# Redesigning a Minibinder for Adenylyl-Sulfate Kinase

The target is adenylyl-sulfate kinase from an unclassified member of the Elusimicrobiota.

Target sequence: MKNGLIVWLTGLSGSGKSTIANIAVKKLKKANIKSEIIDGDAVRSLTTKHLKFSKSDISENNRIISDVCEEKRKYLDVVIVTVIAPFKEIRKEIRDRFGKLYKEVYVKASLDTVIKRDPKNLYEKARQGLIKNMIGFSKSVPYEAPDNPDLILDTERKEADELALDLKKFVTDSID

Starting binder sequence: SKDVERIKALIKKFYDQGKTADQILAYLRKHPKRMRQFKEFIGQFDDPAIQKVFLKTFMKELQ

Folding the sequences together gives this model.
Amino acid sequence: MKNGLIVWLTGLSGSGKSTIANIAVKKLKKANIKSEIIDGDAVRSLTTKHLKFSKSDISENNRIISDVCEEKRKYLDVVIVTVIAPFKEIRKEIRDRFGKLYKEVYVKASLDTVIKRDPKNLYEKARQGLIKNMIGFSKSVPYEAPDNPDLILDTERKEADELALDLKKFVTDSID
Amino acid sequence: SKDVERIKALIKKFYDQGKTADQILAYLRKHPKRMRQFKEFIGQFDDPAIQKVFLKTFMKELQ
């Protein structure tokens, strides 16, 4: 039974978390490192759609994702999470849960940049009022950037392939 | 749906018998019709960890 590293990618919608993670996992697998991605958007959609007793609370969804991490790390070398996880308090709770086997990775892009990119058309829908309480866009649900992340992946300075290589190297250094 | 209500009732029956989430999932994996009903309930996940976490969450609600 393994005790895999938890690599928690936090950042705004449209920051490139999933693109970077998918490239990095392909590189990790080529290096014979057992790794998988937990897509936080997929988990949240299903907790609100299929499990009525699950709350739509952002923090509760992040706790559910951390429960999935606990199960997966038993048979993986690395569990990579892609999730907005906007609040410092919930990220601290999850860091405290996993201790030194938790790495917080900030996928950095300014709000202005993700609005311009808008790859899922979510920011435009939020501007039109079709989406309420959009994380980081609505003042009621701010994104609180990490103060002391273990790694910063600055998507305004490097392309996704380069950042994925940085992430892969960081992960391999962390499990050694 | 009637299939979702059927699988919820079956899980409750196992829960009342003291079965663990692992035991219930082992049963569902051996019975394709029940697994299809379960996936209709929790979502179309083949991921064992996701299935287990969602099942445990439902079992907490059965008290």
């Amino acid at each position: 039974m393994k005790n895999g590293l938890i690599v928690w990618l936090t950042g705004l919608s449209g920051s490139g978390k999933s693109t970077i993670a998918n490239i990095a996992v392909k590189k990790l697998k080529k290096a014979n490192i057992k790794s998988e991605i937990i897509d936080g958007d997929a988990v949240r959609s299903l907790t609100t759609k299929h499990l009525k007793f699950s709350k739509s609370d952002i923090s509760e969804n992040n706790r559910i994702i951390s429960d999935v991490c606990e199960e997966k790390r038993k048979y993986l070398d690395v569990v990579i999470v892609t999730v907005i996880a906007p609040f410092k308090e919930i990220r601290k709770e999850i860091r405290d849960r996993f201790g030194k086997l938790y790495k917080e990775v900030y996928v950095k892009a300014s709000l202005d940049t993700v609005i311009k990119r808008d790859p899922k058309n979510l920011y435009e829908k939020a501007r039109q009022g079709l989406i309420k309480n959009m994380i980081g866009f609505s003042k009621s649900v701010p994104y609180e950037a990490p103060d002391n992340p273990d790694l910063i992946l600055d998507t305004e300075r490097k392309e996704a392939d380069e950042l994925a290589l940085d992430l892969k190297k960081f992960v391999t250094d962390s499990i050694d | 749906s009637k299939d979702v209500e059927r699988i919820k009732a079956l899980i409750k029956k196992f829960y009342d018998q003291g079965k663990t989430a692992d035991q219930i999932l082992a049963y569902l994996r051996k019975h394709p019709k029940r697994m299809r009903q379960f996936k209709e309930f929790i979502g179309q996940f083949d991921d064992p960890a996701i299935q287990k976490v969602f099942l445990k969450t439902f079992m907490k609600e059965l008290q």

The structures here, and every verdict on whether a change raises, lowers or preserves binding, are computed, not measured.

1. Problem: The reference is the starting design. Its D47, in the loop between helices 3 and 4, forms a salt bridge with the target's K72, though it also sits near the like-charged target residue E36. Its E61, on helix 4, has no steady target contact. Could D to S at position 47 with E to L at position 61 give the binder a tighter hold on the target? Solution: No, a much looser hold is predicted, and the reference stays. The model no longer settles on a trustworthy placement, so there are no new contacts to read. Losing the negative charge opposite K72 may be part of the reason, but the pair of replacements cannot be separated here.

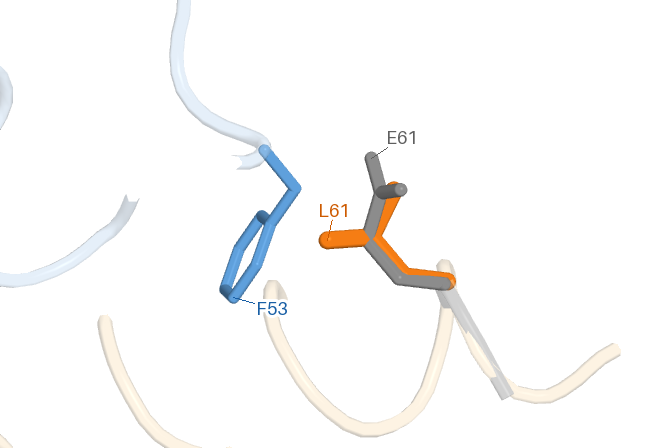
Close-up of E61L laid onto the earlier design's pose, with the old side chain gray, the new one orange and target residue F53 blue. Throughout, dashed lines are the polar contacts of just the one model drawn; only those that persist from model to model count as bonds in the text.

2. Problem: The reference still has D47 paired with the target's K72 and close to E36. True or false: D to Q at position 47, alone, would boost the binder's affinity for the target. Solution: False; predicted affinity goes down sharply, and D47 is kept. Again the binder has no reliable modelled position. Glutamine is polar but uncharged, so it cannot replace the salt bridge to K72. That loss probably matters more than any relief from the nearby E36.

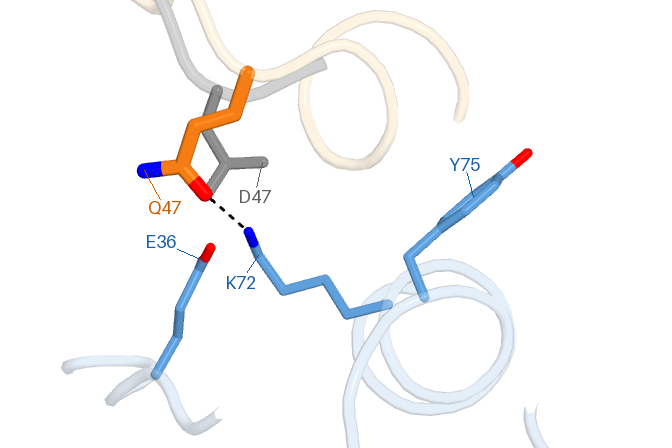
Close-up of D47Q with target residues E36, K72 and Y75.

3. Problem: In the reference, A49 on helix 4 rests against the target's K72, while F58, further along the same helix, has no steady target contact. What happens to binding if we go with A to L at position 49 and F to V at position 58? Solution: Predicted binding gets much weaker, and neither replacement is carried forward. The model finds no dependable pose. Leucine is considerably bulkier than alanine and may crowd the surface near K72, but the change at 58 came along with it, so the blame stays shared.

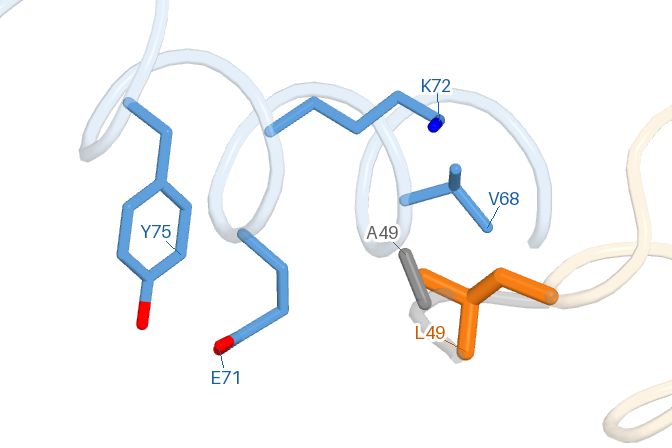
Close-up of A49L with target residues V68, E71, K72 and Y75.

4. Problem: I42, near the end of helix 3, only grazes the target's L46 and H50 in the reference; E61 on helix 4 touches nothing steadily. Could I to T at position 42 with E to I at position 61 give a tighter hold? Solution: No, the predicted hold stays similar, and the reference is unchanged. T42 still brushes L46, and I61 remains without a steady partner. Both positions contribute little in this pose, which probably explains why changing their polarity costs so little.

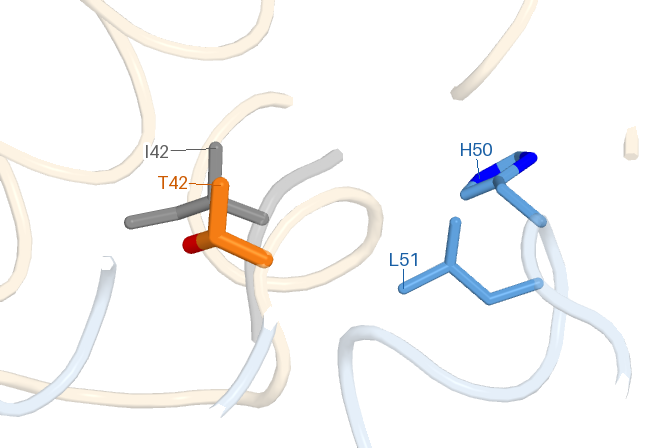
Close-up of I42T with target residues H50 and L51.

5. Problem: T57, on helix 4 of the reference, makes no steady contact with the target. True or false: T to M at position 57 would boost the binder's affinity. Solution: True, predicted affinity goes up, and M57 joins the reference. The new side chain packs against the target's F53 and I64. Methionine is longer and less polar than threonine, so it likely gains by covering nonpolar surface that the shorter residue left untouched.

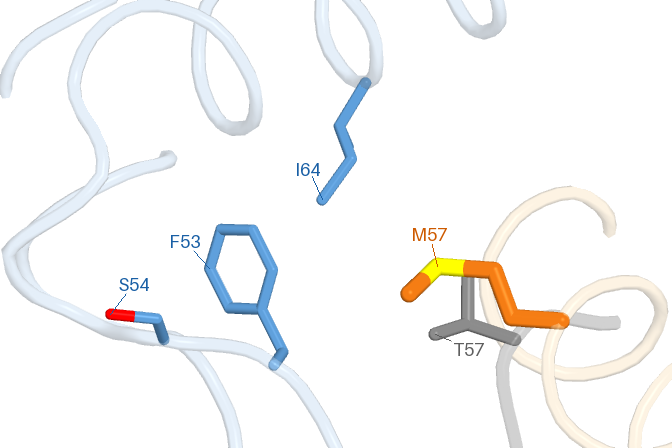
Close-up of T57M with target residues F53, S54 and I64.

6. Problem: With M57 in place, the reference's F58 packs against the target's L51, and the side chain of E61 hydrogen-bonds to the backbone of the target's K52. What happens to binding if we go with F to L at position 58 and E to Y at position 61? Solution: Predicted binding gets weaker, so both are dropped. L58 loses its steady contact, while Y61 packs on the target's F53. Elsewhere, the binder's F41 backbone gains a hydrogen bond to H50, F54 reaches L46 and M57 reaches L51. These gains apparently do not repay the lost ring contact and hydrogen bond, though the two replacements are not separated.

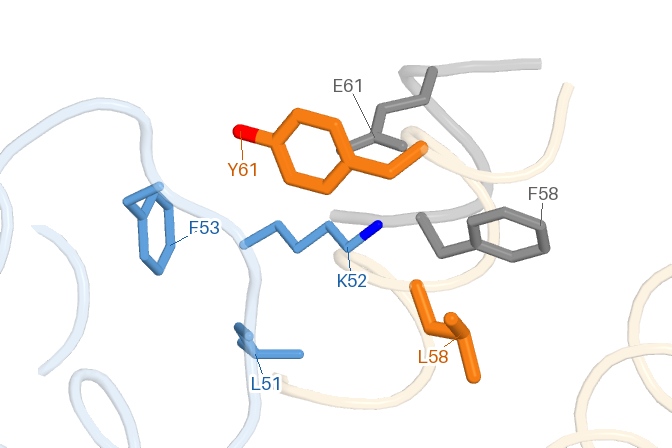
Close-up of E61Y and F58L with target residues L51, K52 and F53.

7. Problem: K52 on helix 4 of the reference packs against the target's E71 and forms a salt bridge with it, despite the like-charged K74 nearby. Could K to Y at position 52 give a tighter hold? Solution: No, a much looser hold is predicted, and K52 stays. Y52 still lies against E71 but, being uncharged, cannot form the salt bridge. The binder's K56 also loses its own salt bridge to E71. The acidic residue is thus left without either partner, a likely reason for the large drop.

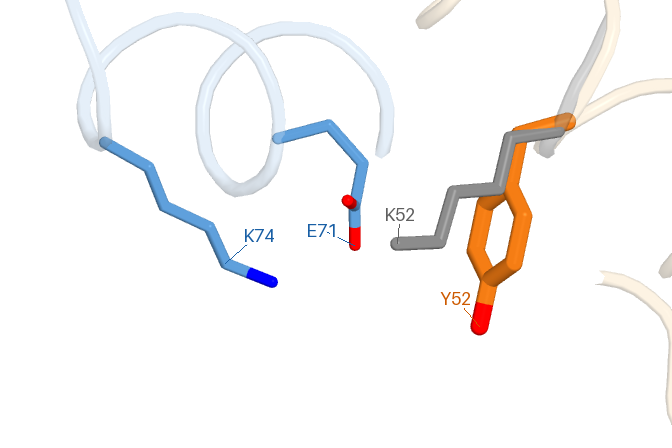
Close-up of K52Y with target residues E71 and K74.

8. Problem: In the reference, V4 on helix 1 packs on the target's H50, and M57 on helix 4 packs on F53 and I64. True or false: V to I at position 4 with M to R at position 57 would boost affinity. Solution: False; predicted affinity stays level, and M57 is retained. I4 loses its steady contact. R57 leaves F53 but keeps I64 and forms salt bridges with the target's E60 and D67, while the binder's F54 also reaches I64. The new charge pairs may roughly offset the lost nonpolar contacts.

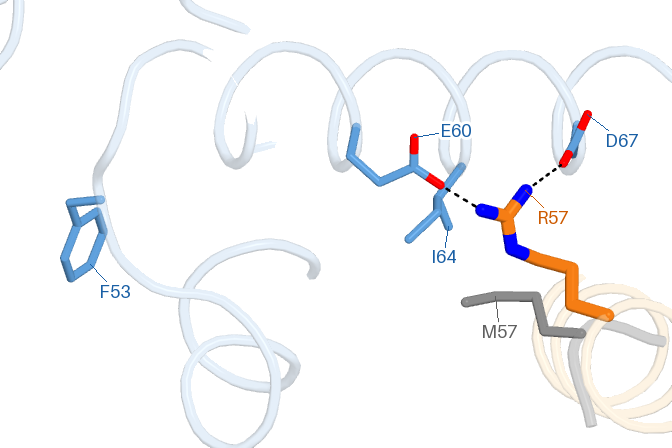
Close-up of M57R with target residues F53, E60, I64 and D67.

9. Problem: F45, in the loop before helix 4, packs on the target's L46 in the reference. What happens to binding if we go with F to E at position 45? Solution: Nothing much; it is predicted to be roughly unchanged, and F45 remains. E45 still lies against L46, and the binder's F54 now packs there too. An aromatic ring therefore seems unnecessary at 45, perhaps because F54 can help cover L46.

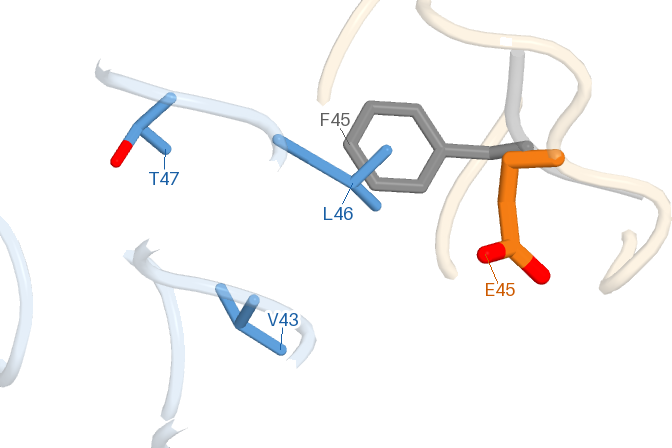
Close-up of F45E with target residues V43, L46 and T47.

10. Problem: The reference has F45 against the target's L46 and V53, on helix 4, against D67 and V68. Could F to V at position 45 with V to P at position 53 give a tighter hold? Solution: No, a much looser hold is predicted, and neither change is kept. The model cannot place this variant convincingly. Proline generally disrupts a helix when placed within it, so it may disturb helix 4, but this pair alone does not show which replacement does the damage.

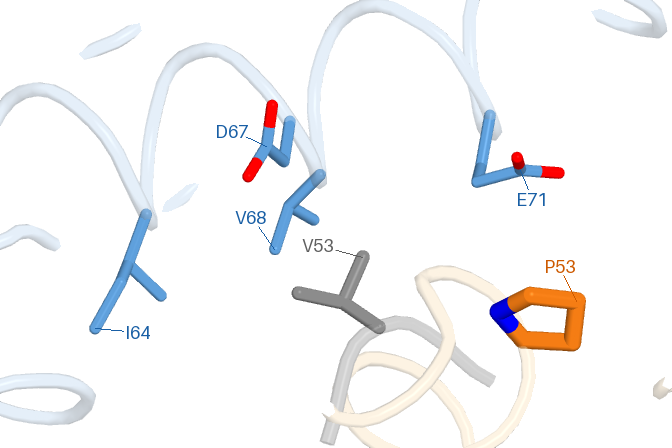
Close-up of V53P laid onto the earlier design's pose, with target residues I64, D67, V68 and E71.

11. Problem: In the reference, I42 on helix 3 lightly touches the target's L46, T48 and L51, while F54 on helix 4 packs on T47 and L51. True or false: I to F at position 42 with F to R at position 54 would boost affinity. Solution: False; predicted affinity goes down, and the reference holds. The binder shifts on the target, F42 has no steady contact, and R54 packs on I64 instead of T47 and L51. A charged arginine is probably a poorer match for this largely nonpolar patch, but the replacement at 42 may contribute as well.

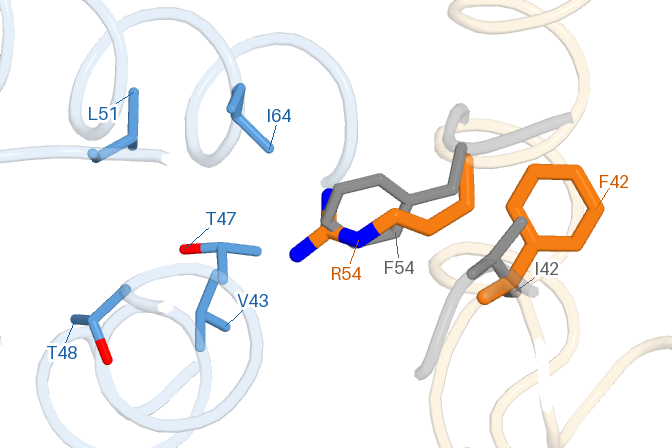
Close-up of F54R and I42F with target residues V43, T47, T48, L51 and I64.

12. Problem: F45 still packs on the target's L46 in the reference. What happens to binding if we go with F to V at position 45, this time alone? Solution: Predicted binding gets much weaker, and F45 stays. V45 keeps a contact with L46, but the binder shifts; its F54 gains L46 and loses L51. These modest exchanges do not explain so large a drop.

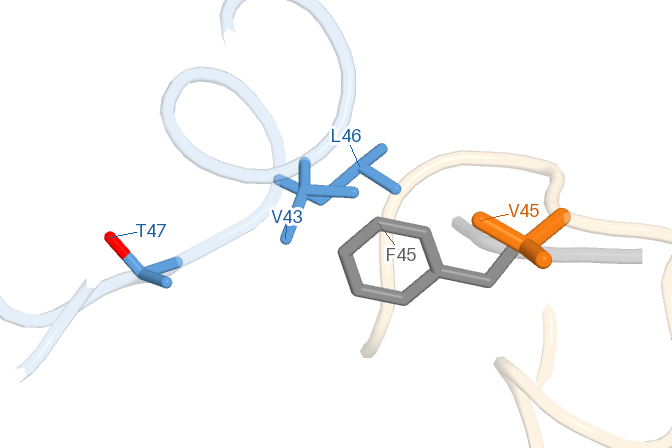
Close-up of F45V with target residues V43, L46 and T47.

13. Problem: A49 on helix 4 packs on the target's K72 in the reference. Could A to S at position 49 give a tighter hold? Solution: Yes, a tighter hold is predicted, and S49 is carried forward beside M57. S49 keeps the contact with K72 and adds a hydrogen bond to the target's Y75. In addition, the binder's F45 reaches V43 and its F54 reaches F53 and I64. Serine is small and polar, so it can plausibly add a hydrogen bond without much extra bulk.

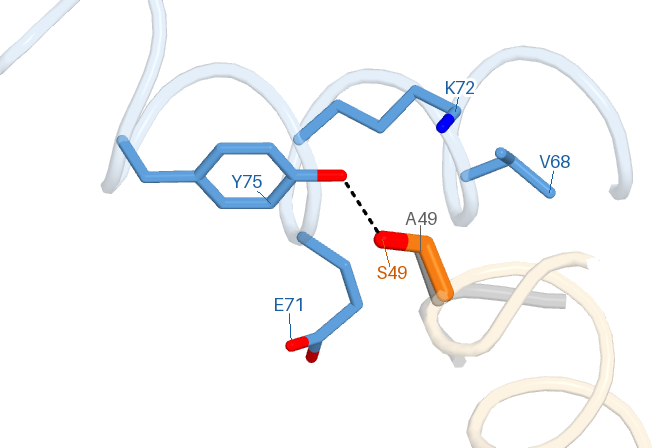
Close-up of A49S with target residues V68, E71, K72 and Y75.

14. Problem: The reference's F45 now packs on the target's V43 and L46, and K56 on helix 4 forms a salt bridge with E71. True or false: F to W at position 45 with K to P at position 56 would boost affinity. Solution: False; predicted affinity goes down sharply, and both are rejected. No credible binding pose emerges. Proline removes the positive charge facing E71 and is a poor helix residue, both plausible causes, but the larger ring at 45 is not ruled out.

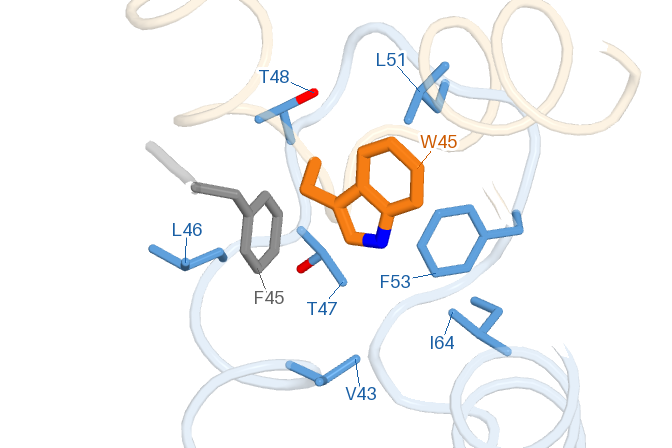
Close-up of F45W laid onto the earlier design's pose, with target residues V43, L46, T47, T48, L51, F53 and I64.

15. Problem: E61 on helix 4 of the reference packs on the target's K52 and hydrogen-bonds to its backbone. What happens to binding if we go with E to K at position 61? Solution: Predicted binding gets weaker, and E61 stays. K61 packs on the target's F53 instead. Elsewhere, V4 loses H50, the F41 backbone loses its hydrogen bond to T48, and F45 loses V43. Putting a positive charge near the target's K52 is probably unfavorable.

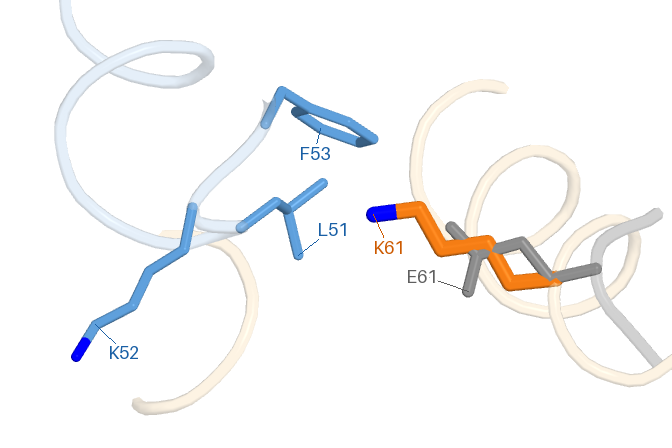
Close-up of E61K with target residues L51, K52 and F53.

16. Problem: The reference's loop residue F45 packs on the target's V43 and L46. Could F to Y at position 45 give a tighter hold? Solution: No, a looser hold is predicted, and F45 is kept. Y45 merely skims A42, V43, R44 and S45 of the target. The binder also loses V4's contact with H50, the F41 backbone hydrogen bond to T48, and F54's contact with F53. The added hydroxyl on an already large ring may fit poorly here.

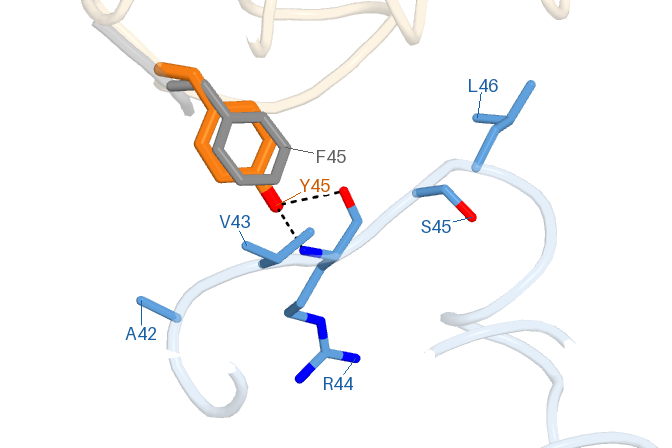
Close-up of F45Y with target residues A42, V43, R44, S45 and L46.

17. Problem: In the reference, I42 on helix 3 packs on the target's L51, and S49 on helix 4 packs on K72 and hydrogen-bonds to Y75. True or false: I to M at position 42 with S to M at position 49 would boost affinity. Solution: False; predicted affinity goes down sharply, and the reference stands. The model offers no secure placement. Methionine at 49 is bulkier than serine and lacks its hydroxyl, a likely handicap, though the replacement at 42 may share the cost.

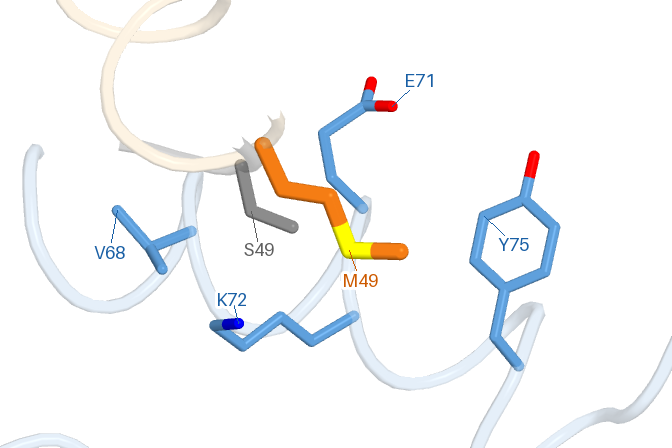
Close-up of S49M with target residues V68, E71, K72 and Y75.

18. Problem: I42 packs on the target's L51 in the reference. What happens to binding if we go with I to F at position 42, by itself? Solution: Predicted binding gets weaker, so I42 remains. F42 only brushes L46. The binder also loses V4's contact with H50, the F41 backbone hydrogen bond to T48, and F45's contact with V43. The larger aromatic ring probably does not fit where isoleucine did.

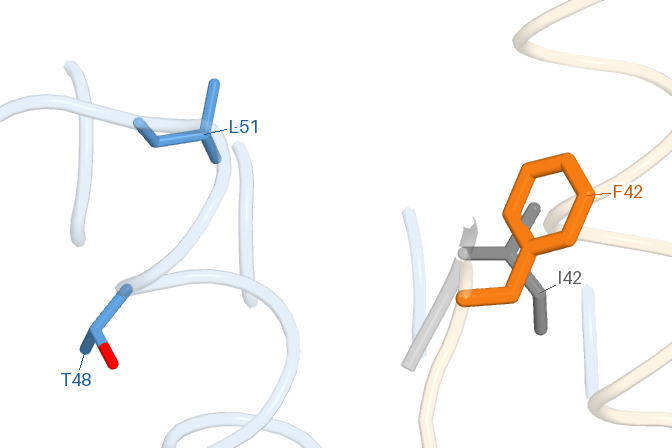
Close-up of I42F with target residues T48 and L51.

19. Problem: R36 on helix 3 of the reference has no steady target contact, while loop residue F45 packs on the target's V43 and L46. Could R to K at position 36 with F to T at position 45 give a tighter hold? Solution: Yes, a tighter hold is predicted, and both replacements are adopted. K36 still touches nothing steadily. T45 keeps L46 but gives up V43, while F54 gains L46. Yet V4 and F41 lose their packing on H50, and the F41 backbone loses its hydrogen bond to T48. The contacts do not fully explain the gain; a smaller polar residue at 45 may suit the loop while F54 covers L46.

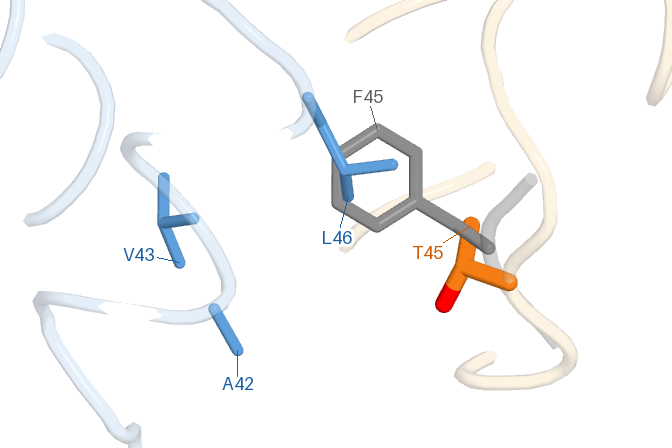
Close-up of F45T with target residues A42, V43 and L46.

The best design overall is this last variant, carrying R36K, F45T, A49S and T57M. It is predicted to bind far better than the start.

Final binder sequence: SKDVERIKALIKKFYDQGKTADQILAYLRKHPKRMKQFKEFIGQTDDPSIQKVFLKMFMKELQ

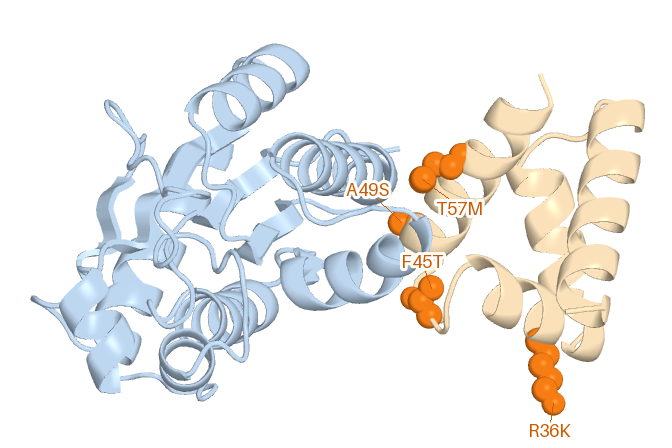
The whole final complex, with the target pale blue, the binder pale orange and the side chains that differ from the start shown as orange spheres.

What this target wants from a binder

The predictions favor a helix 4 that combines charge pairing with nonpolar cover. Position 47, just before it, needs a negative charge for the target's K72; neutral glutamine fares much worse. Position 52 needs a positive charge for E71, and K56 supports the same site, although its own replacement was never tested alone.

Position 49 favors a small side chain, with serine predicted better than alanine; both variants with bulkier residues there fail, though each carried a second change. Position 57 favors a long side chain: methionine improves on threonine, and arginine holds level alongside a change at position 4. At 54, phenylalanine covers L46, T47 and I64 in the final model, and arginine is doubtful. V53 packs on D67 and V68; proline there is risky but not isolated.

Position 45 resists a simple rule. Glutamate is tolerated, threonine accompanies a gain shared with R36K, and valine and tyrosine lower predicted binding. An aromatic ring is not essential, and polarity is acceptable. At 42, avoid phenylalanine; threonine appears tolerable in combination. At 61, keeping glutamate is the safer choice once it contacts K52, and lysine is best avoided.